Scientist: The target is human Grifin, with this sequence: MAVQSKAFCAGGLAPGWKLLVQGHADSGEDRFETNFLLETGDIAFHIKPRFSSATVVGNAFQYGRWGPEQVSSIFPLAPGEPFEIEVSWDAEHFHVYAPEHKVLQFPCRQRPLGATTRVRVLSDHCLAQVELAKRGLSWGDRGY

The starting minibinder is: MKEFDTKEDMEKAAKKLEEYAKKHPDSGAIVATKISEKGKYGLPFLNPSDVKDEDIKIILRYNQ

Co-folded model of the target and the binder:
Amino acid sequence: MAVQSKAFCAGGLAPGWKLLVQGHADSGEDRFETNFLLETGDIAFHIKPRFSSATVVGNAFQYGRWGPEQVSSIFPLAPGEPFEIEVSWDAEHFHVYAPEHKVLQFPCRQRPLGATTRVRVLSDHCLAQVELAKRGLSWGDRGY
Amino acid sequence: MKEFDTKEDMEKAAKKLEEYAKKHPDSGAIVATKISEKGKYGLPFLNPSDVKDEDIKIILRYNQ
């Protein structure tokens, strides 16, 4: 599993932004995860699909350890098919969506969001798309 | 997206942009990198939240 994309966000995460990832898994052994990190190496939000249990897991790494996992049984991935995952955030939660599904809502354990300055997307495969975008802004594709 | 033949060259360029972005945290600048499907190393220059719409024209693609 390798880092397929990473970002540094000056001023840190701001509400109203989202990360969109389109990827692919050929088998249930393929790995994918996304981490939102502080410069200290702490992880404000870690999210990964767990194919073995058909769950999506969220967690945070603070004080030198992982906290309690939050586990969702909404698992919108299938081996051999492309997948799309969107992560958005506000001051209180990270939100994870897939087409037609709200997958997970994870309370922010690390404050403020501005201290979270890095995003890393790791996968066994190259990603079809990785985009950081401000929700509600048009980049010419939304019309109007 | 500016593409590089090696990961090392991409990371050097990204680091320079990060150092600039750190000096201007209110800009909302984002420096991102991606490994393309062709095995090239991409450095998209991003659209920060406080940048005006006329500045958005500079979009680096990292999904080539």

Colleague: The structures and effects on binding here are all computed estimates, not measurements.

Scientist: Is binding lost with K to M at position 34 and E to P at position 54?

Colleague: No, a gain is predicted, and this becomes the running best. The starting design has no reliable placement on Grifin, whereas this variant settles with M34 grazing the target's Q4 and S5. P54, in a binder loop, makes no lasting contact. This variant alone can't tell us which change matters.

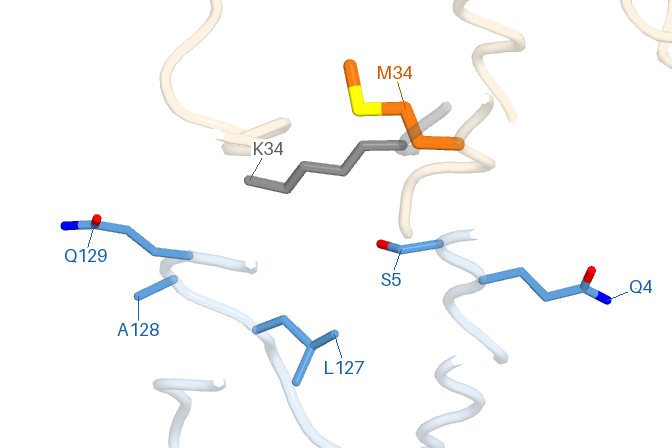
K to M at position 34, with the old side chain gray, the new one orange, and target residues including Q4 and S5 blue. Dashes in these pictures mark polar contacts in a single prediction; the text follows the consensus of the predictions, so the two can differ.

Scientist: How's binding affected by I to V at position 30 and N to Y at position 63?

Colleague: Negatively, in the prediction. I30, on the binder's first strand, rests against the target's C9, W17 and L132, while position 63 has no stable contact. With both changes, the binder's placement becomes uncertain. The smaller valine may fill that hydrophobic patch less well, though the tyrosine could also contribute.

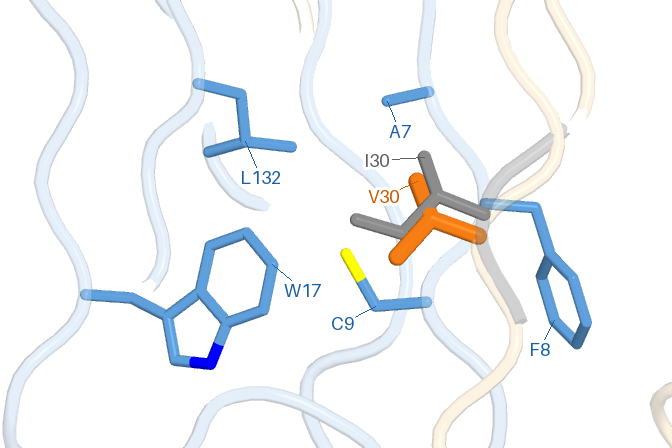
I to V at position 30, with target residues C9, W17 and L132.

Scientist: Is binding better after T to Y at position 33 and E to V at position 37, or not?

Colleague: Not better; it's modelled as about unchanged, so neither is kept. Y33 retains threonine's backbone hydrogen bond with the target's K6 and adds packing and side-chain bonding there. V37 only brushes the target's Q4, giving up glutamate's packing on V3 and C126 and its proximity to the like-charged D26. The binder shifts, and the gains and losses may cancel.

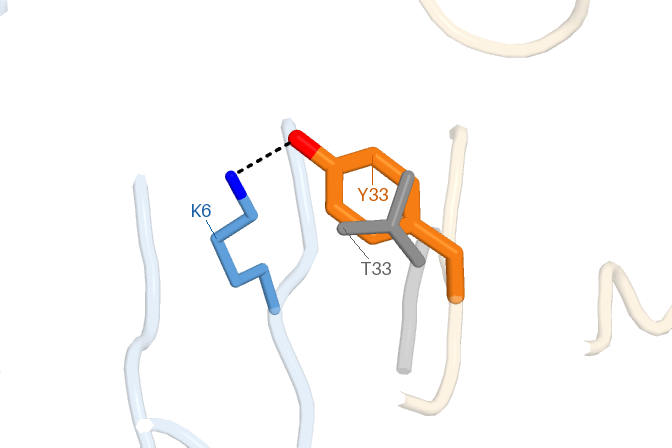
T to Y at position 33, beside the target's K6.

Scientist: We're deciding what to keep, so should M to T at position 34 with I to E at position 59 bind worse than the running best?

Colleague: Yes, slightly worse by prediction. The binder shifts, and T34 hydrogen-bonds to the target's S5 and Q4 backbone, where methionine only grazes. However, I59 lies against the target's Q129 and E131, and its replacement puts a negative charge beside E131. That repulsion may outweigh the new bonds.

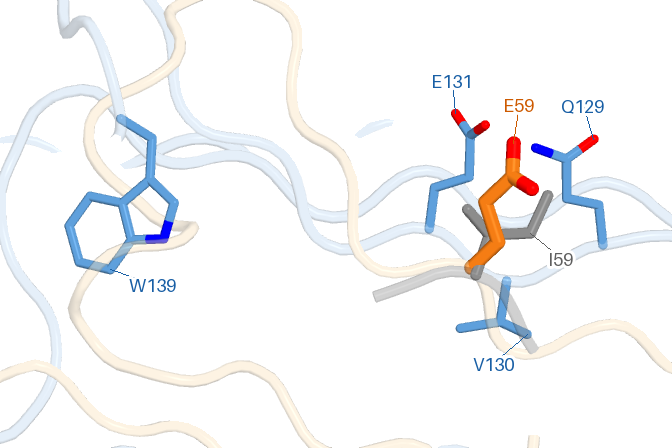
I to E at position 59, with target residues Q129, V130 and E131.

Scientist: Assess whether E to F at position 3 is likely to gain or lose affinity.

Colleague: It's predicted to gain affinity, and becomes the running best. Neither side chain at this loop position keeps in touch with the target, so the contacts don't explain the improvement.

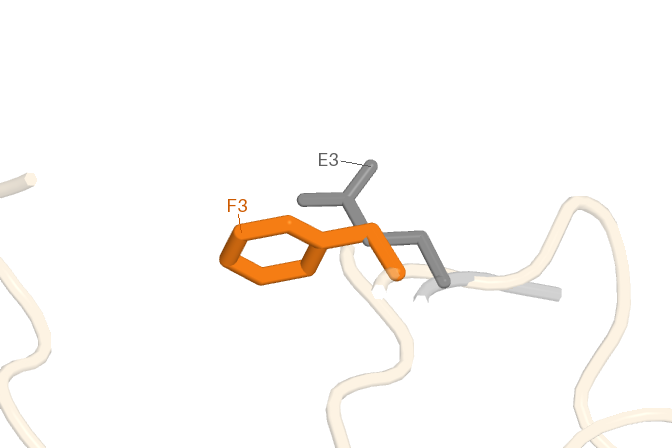
E to F at position 3, with no target residue near enough to draw.

Scientist: Is binding lost with I to V at position 30 and Y to F at position 62?

Colleague: No, it's expected to be preserved, and the running best stands. V30 still touches the target's C9 but exchanges L132 for W17. F62 gives up tyrosine's hydrogen bonds to the target's S5 and Q4 backbone, while extending its packing to Q129 and V130. Both changes could be neutral, or they could offset each other.

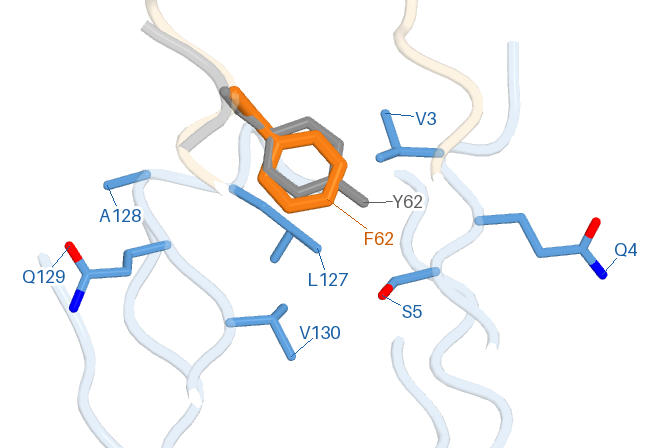
Y to F at position 62, with target residues V3 to S5 and L127 to V130.

Scientist: How's binding affected by L to Y at position 60?

Colleague: It's predicted to suffer. Both residues touch the target's S5 and pair with its V130 backbone. Elsewhere, the binder's E11 gains a salt bridge to the target's K6, but its K22 loses one to the target's E39, and its I30 leaves the target's L132. The bulkier ring may be disturbing the wider fit.

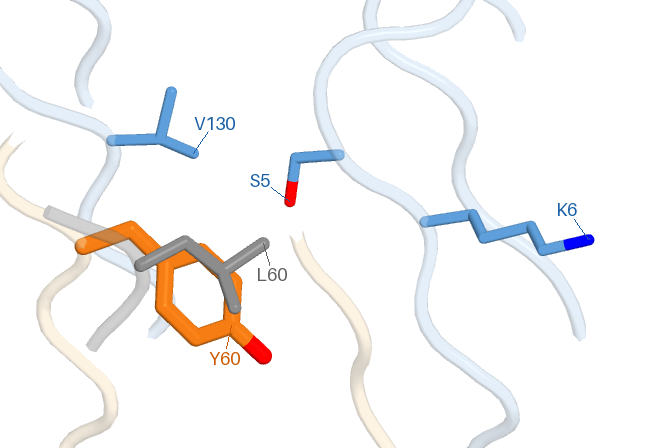
L to Y at position 60, with target residues S5, K6 and V130.

Scientist: Is binding better after P to Y at position 25 and I to Y at position 58, or not?

Colleague: Not better; the prediction is about the same, and neither is kept. Y25, like proline, only skims the target's A10. Y58 loses isoleucine's backbone pairing with the target's L132. As the binder shifts, its D26 and G28 gain backbone bonds with the target's G11 and A10, which may compensate.

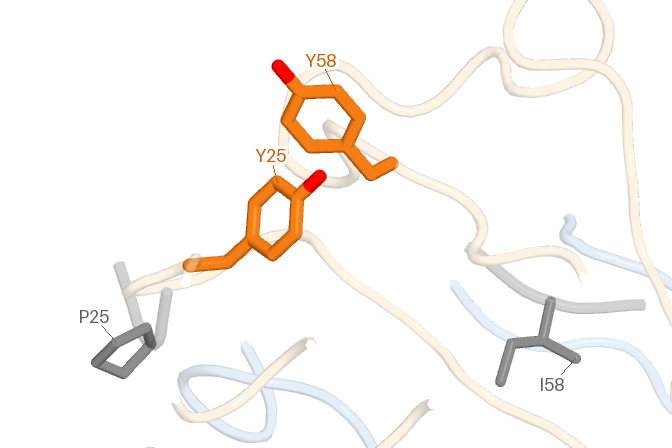
I to Y at position 58 and P to Y at position 25, with the old binder overlaid on the new pose and no target residue near enough to draw.

Scientist: Should M to K at position 34, on its own, bind worse than the running best?

Colleague: Yes, it's predicted to bind worse. Methionine only lightly touches the target's Q4, yet with lysine the binder has no dependable placement. This isolates position 34 and suggests that it contributes to the first variant's gain. Perhaps a charge is costly in a spot that binding shields from water.

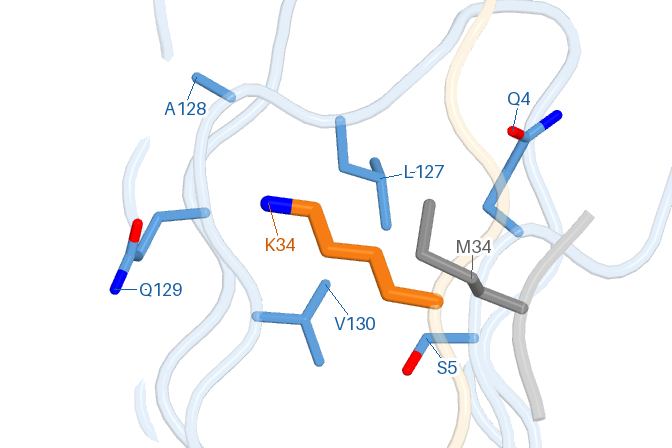
M to K at position 34, with target residues Q4, S5 and L127 to V130.

Scientist: Assess whether Y to F at position 62 alone is likely to gain or lose affinity.

Colleague: A gain is expected, making this the running best. Removing the hydroxyl sacrifices hydrogen bonds to the target's Q4 and S5. But F62 keeps its backbone bond with the target's A128 and its packing on V3, L127 and A128, and now also lies against Q4, Q129 and V130. A nonpolar ring seems to fit better. It also suggests that valine at position 30 cancels this benefit in the earlier pair.

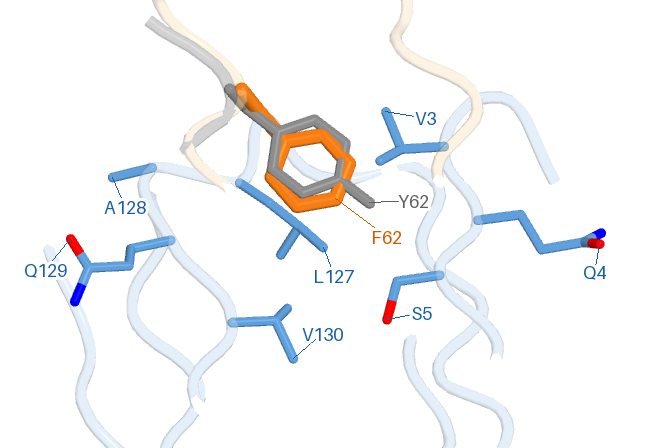
Y to F at position 62, among target residues V3 to S5 and L127 to V130.

Scientist: Is binding lost with A to Y at position 29 and F to Y at position 62?

Colleague: No, modelled binding holds, and the running best stays. Y62 recovers its hydrogen bonds but packs less widely. Y29 loses alanine's backbone bond with the target's A10 and just brushes F8, C9 and A10. Since phenylalanine is favored at position 62 in isolation, Y29 may compensate, though its contacts don't show how.

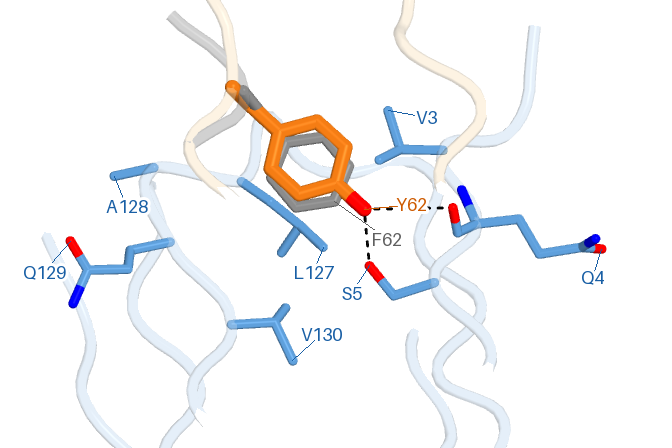
F to Y at position 62, with target residues V3 to S5 and L127 to V130.

Scientist: How's binding affected by A to G at position 21 and A to L at position 29?

Colleague: Positively, by prediction, and both join the running best. Position 21, in the binder's helix, still grazes the target's F8 and A10, and position 29 keeps its backbone bond with A10. Some contacts with the target's K134 and E131 even disappear. The contacts don't account for the gain, and neither change can take sole credit.

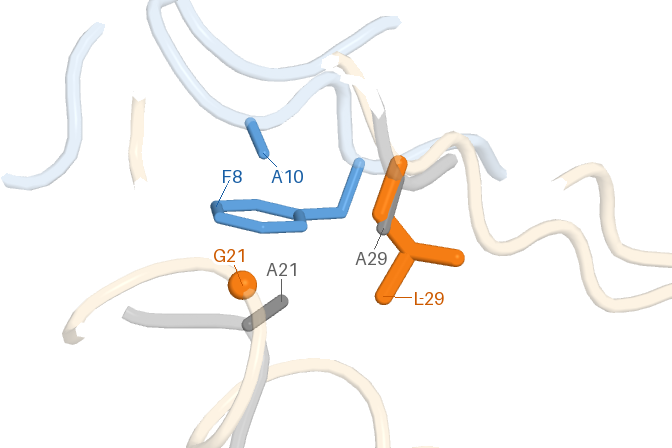
A to L at position 29 and A to G at position 21, with target residues F8 and A10.

Scientist: Is binding better after M to K at position 34 and F to Y at position 62, or not?

Colleague: Not better. It's predicted to be far worse. K34 loses methionine's light touch on the target's Q4 and S5, and Y62 scarcely reaches the target's A128, where phenylalanine packs broadly. The binder's I35 also loses its backbone bond with the target's Q4. Each change is unfavorable alone, and together they seem to loosen this end of the interface.

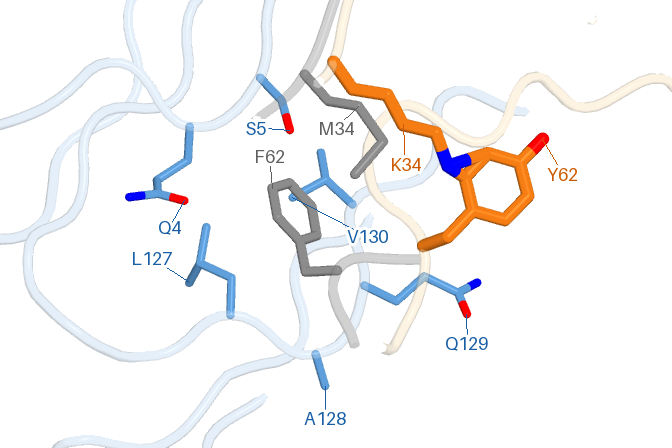
F to Y at position 62 and M to K at position 34, with target residues Q4, S5 and L127 to V130.

Scientist: For our choice of what to keep, should A to Y at position 32 with I to H at position 58 bind worse than the running best?

Colleague: Yes, far worse in the prediction. Alanine touches only the target's A7, while Y32 also reaches V130, E131 and L132, hydrogen-bonding to the L132 backbone. But the binder shifts, and its positions 58 and 56 lose their backbone bonds with the target's L132 and K134. The large ring may pry that strand away, although histidine's part isn't isolated.

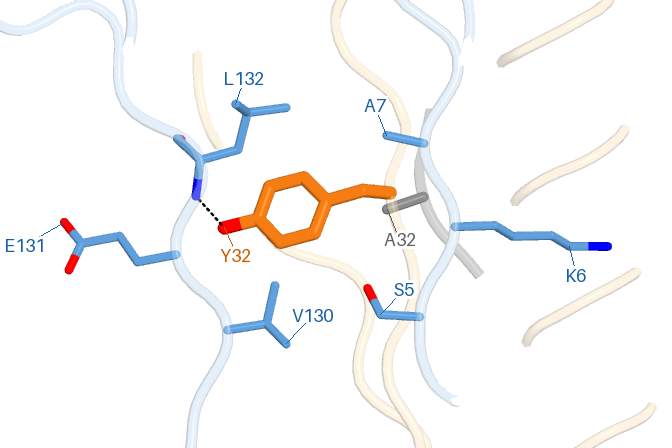
A to Y at position 32, with target residues A7, V130, E131 and L132.

Scientist: Assess whether V to Y at position 31 with I to V at position 58 is likely to gain or lose affinity.

Colleague: It's predicted to lose a great deal. Y31 keeps valine's backbone bond and packing with the target's F8, and V58 still pairs with the target's L132, so the local contacts don't explain it. Farther off, the binder's K22, I30 and I35 lose contacts with the target's F8, L132 and Q4, respectively. Tyrosine may crowd its neighbors, but either change could be responsible.

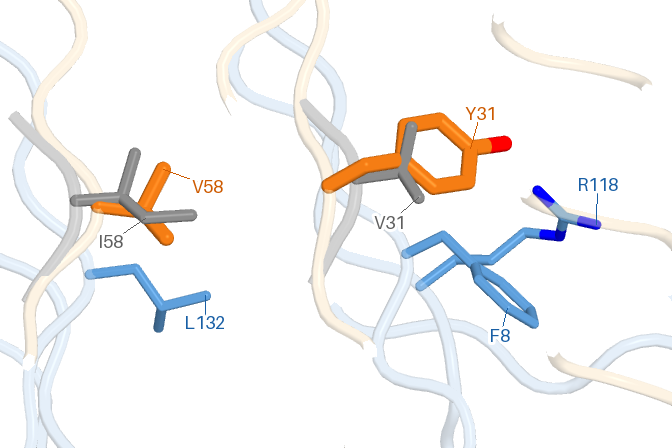
V to Y at position 31 and I to V at position 58, with target residues F8, R118 and L132.

Scientist: Is binding lost with M to K at position 34 and P to E at position 54?

Colleague: Yes, predicted binding declines sharply. K34 hydrogen-bonds to the target's L127 backbone instead of grazing Q4 and S5, and E54 loses proline's faint contact with the target's K134. The binder shifts, and its I56 and I58 unpair from the target's K134 and L132. The new bond seems a poor exchange for that pairing.

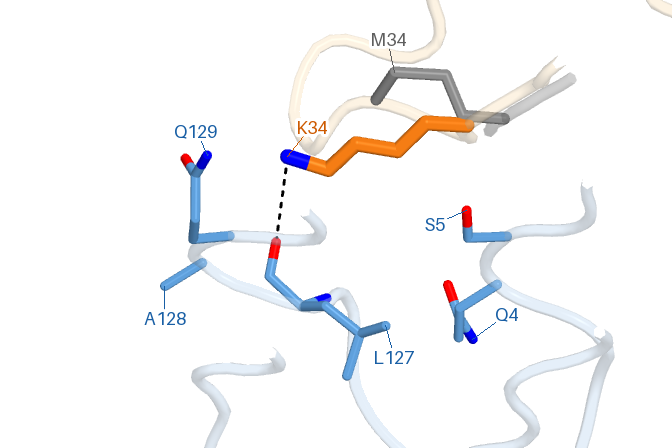
M to K at position 34, with target residues Q4, S5 and L127 to Q129.

Scientist: How's binding affected by E to W at position 18?

Colleague: Negatively, as modelled. E18, on the binder's helix, rests on the target's F8 and forms a salt bridge with R118. Tryptophan touches both but cannot pair with the charge. The binder's K22 also loses its bridge to the target's E39. A new bridge from the binder's D55 to the target's K134 apparently doesn't make up for these losses.

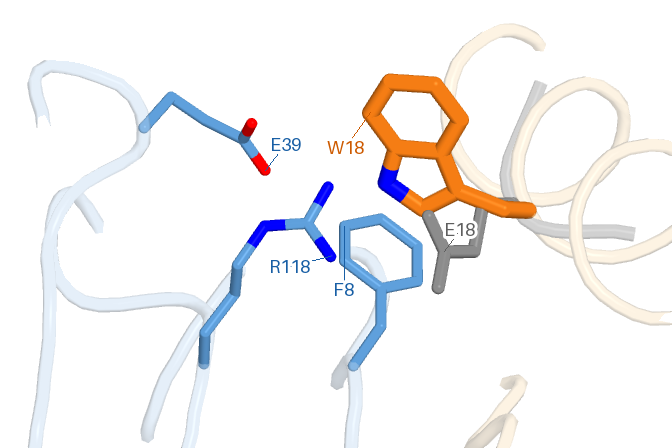
E to W at position 18, with target residues F8, E39 and R118.

Scientist: Which design is best overall?

Colleague: The one carrying F3, G21, L29, M34, P54 and F62. It's predicted to bind far better than the start, with moderate confidence in its interface. Its sequence is: MKFFDTKEDMEKAAKKLEEYGKKHPDSGLIVATMISEKGKYGLPFLNPSDVKDPDIKIILRFNQ

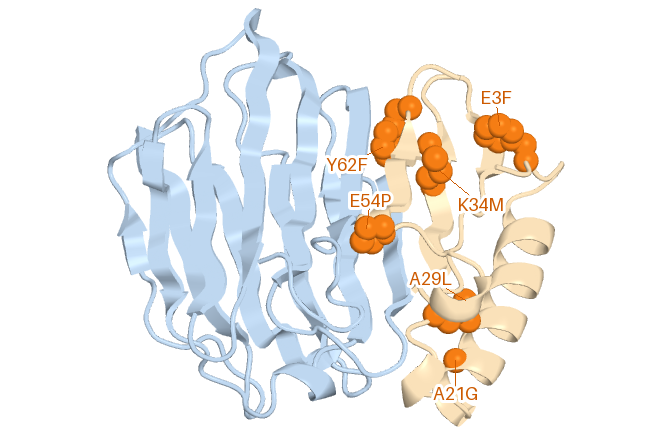
The whole final complex, with the target pale blue, the binder pale orange, and side chains that differ from the start as orange spheres.

Scientist: What does Grifin want from a binder?

Colleague: The predictions favor backbone pairing along two stretches. The binder's L29, V31, T33 and I35 pair with the target's A10, F8, K6 and Q4, while its I56, I58, L60 and F62 pair with the target's K134, L132, V130 and A128.

Around that framework, they favor nonpolar side chains: isoleucine at position 30 against the target's C9, W17 and L132, methionine at 34, and phenylalanine at 62 against the target's Q4 and L127 to V130. On the helix, the favored design keeps E18 and K22 opposite the target's R118 and E39. The binder's F3 and its G21 and L29 pair are favored too, without a clear structural reason.

The predictions argue against lysine at 34, tyrosine at 60 and tryptophan at 18. Tyrosine at 31 or 32 and glutamate at 59 are also suspect, though each appears only alongside another change. Extra side-chain contacts seem worth little when they cost backbone pairing or well-matched charges.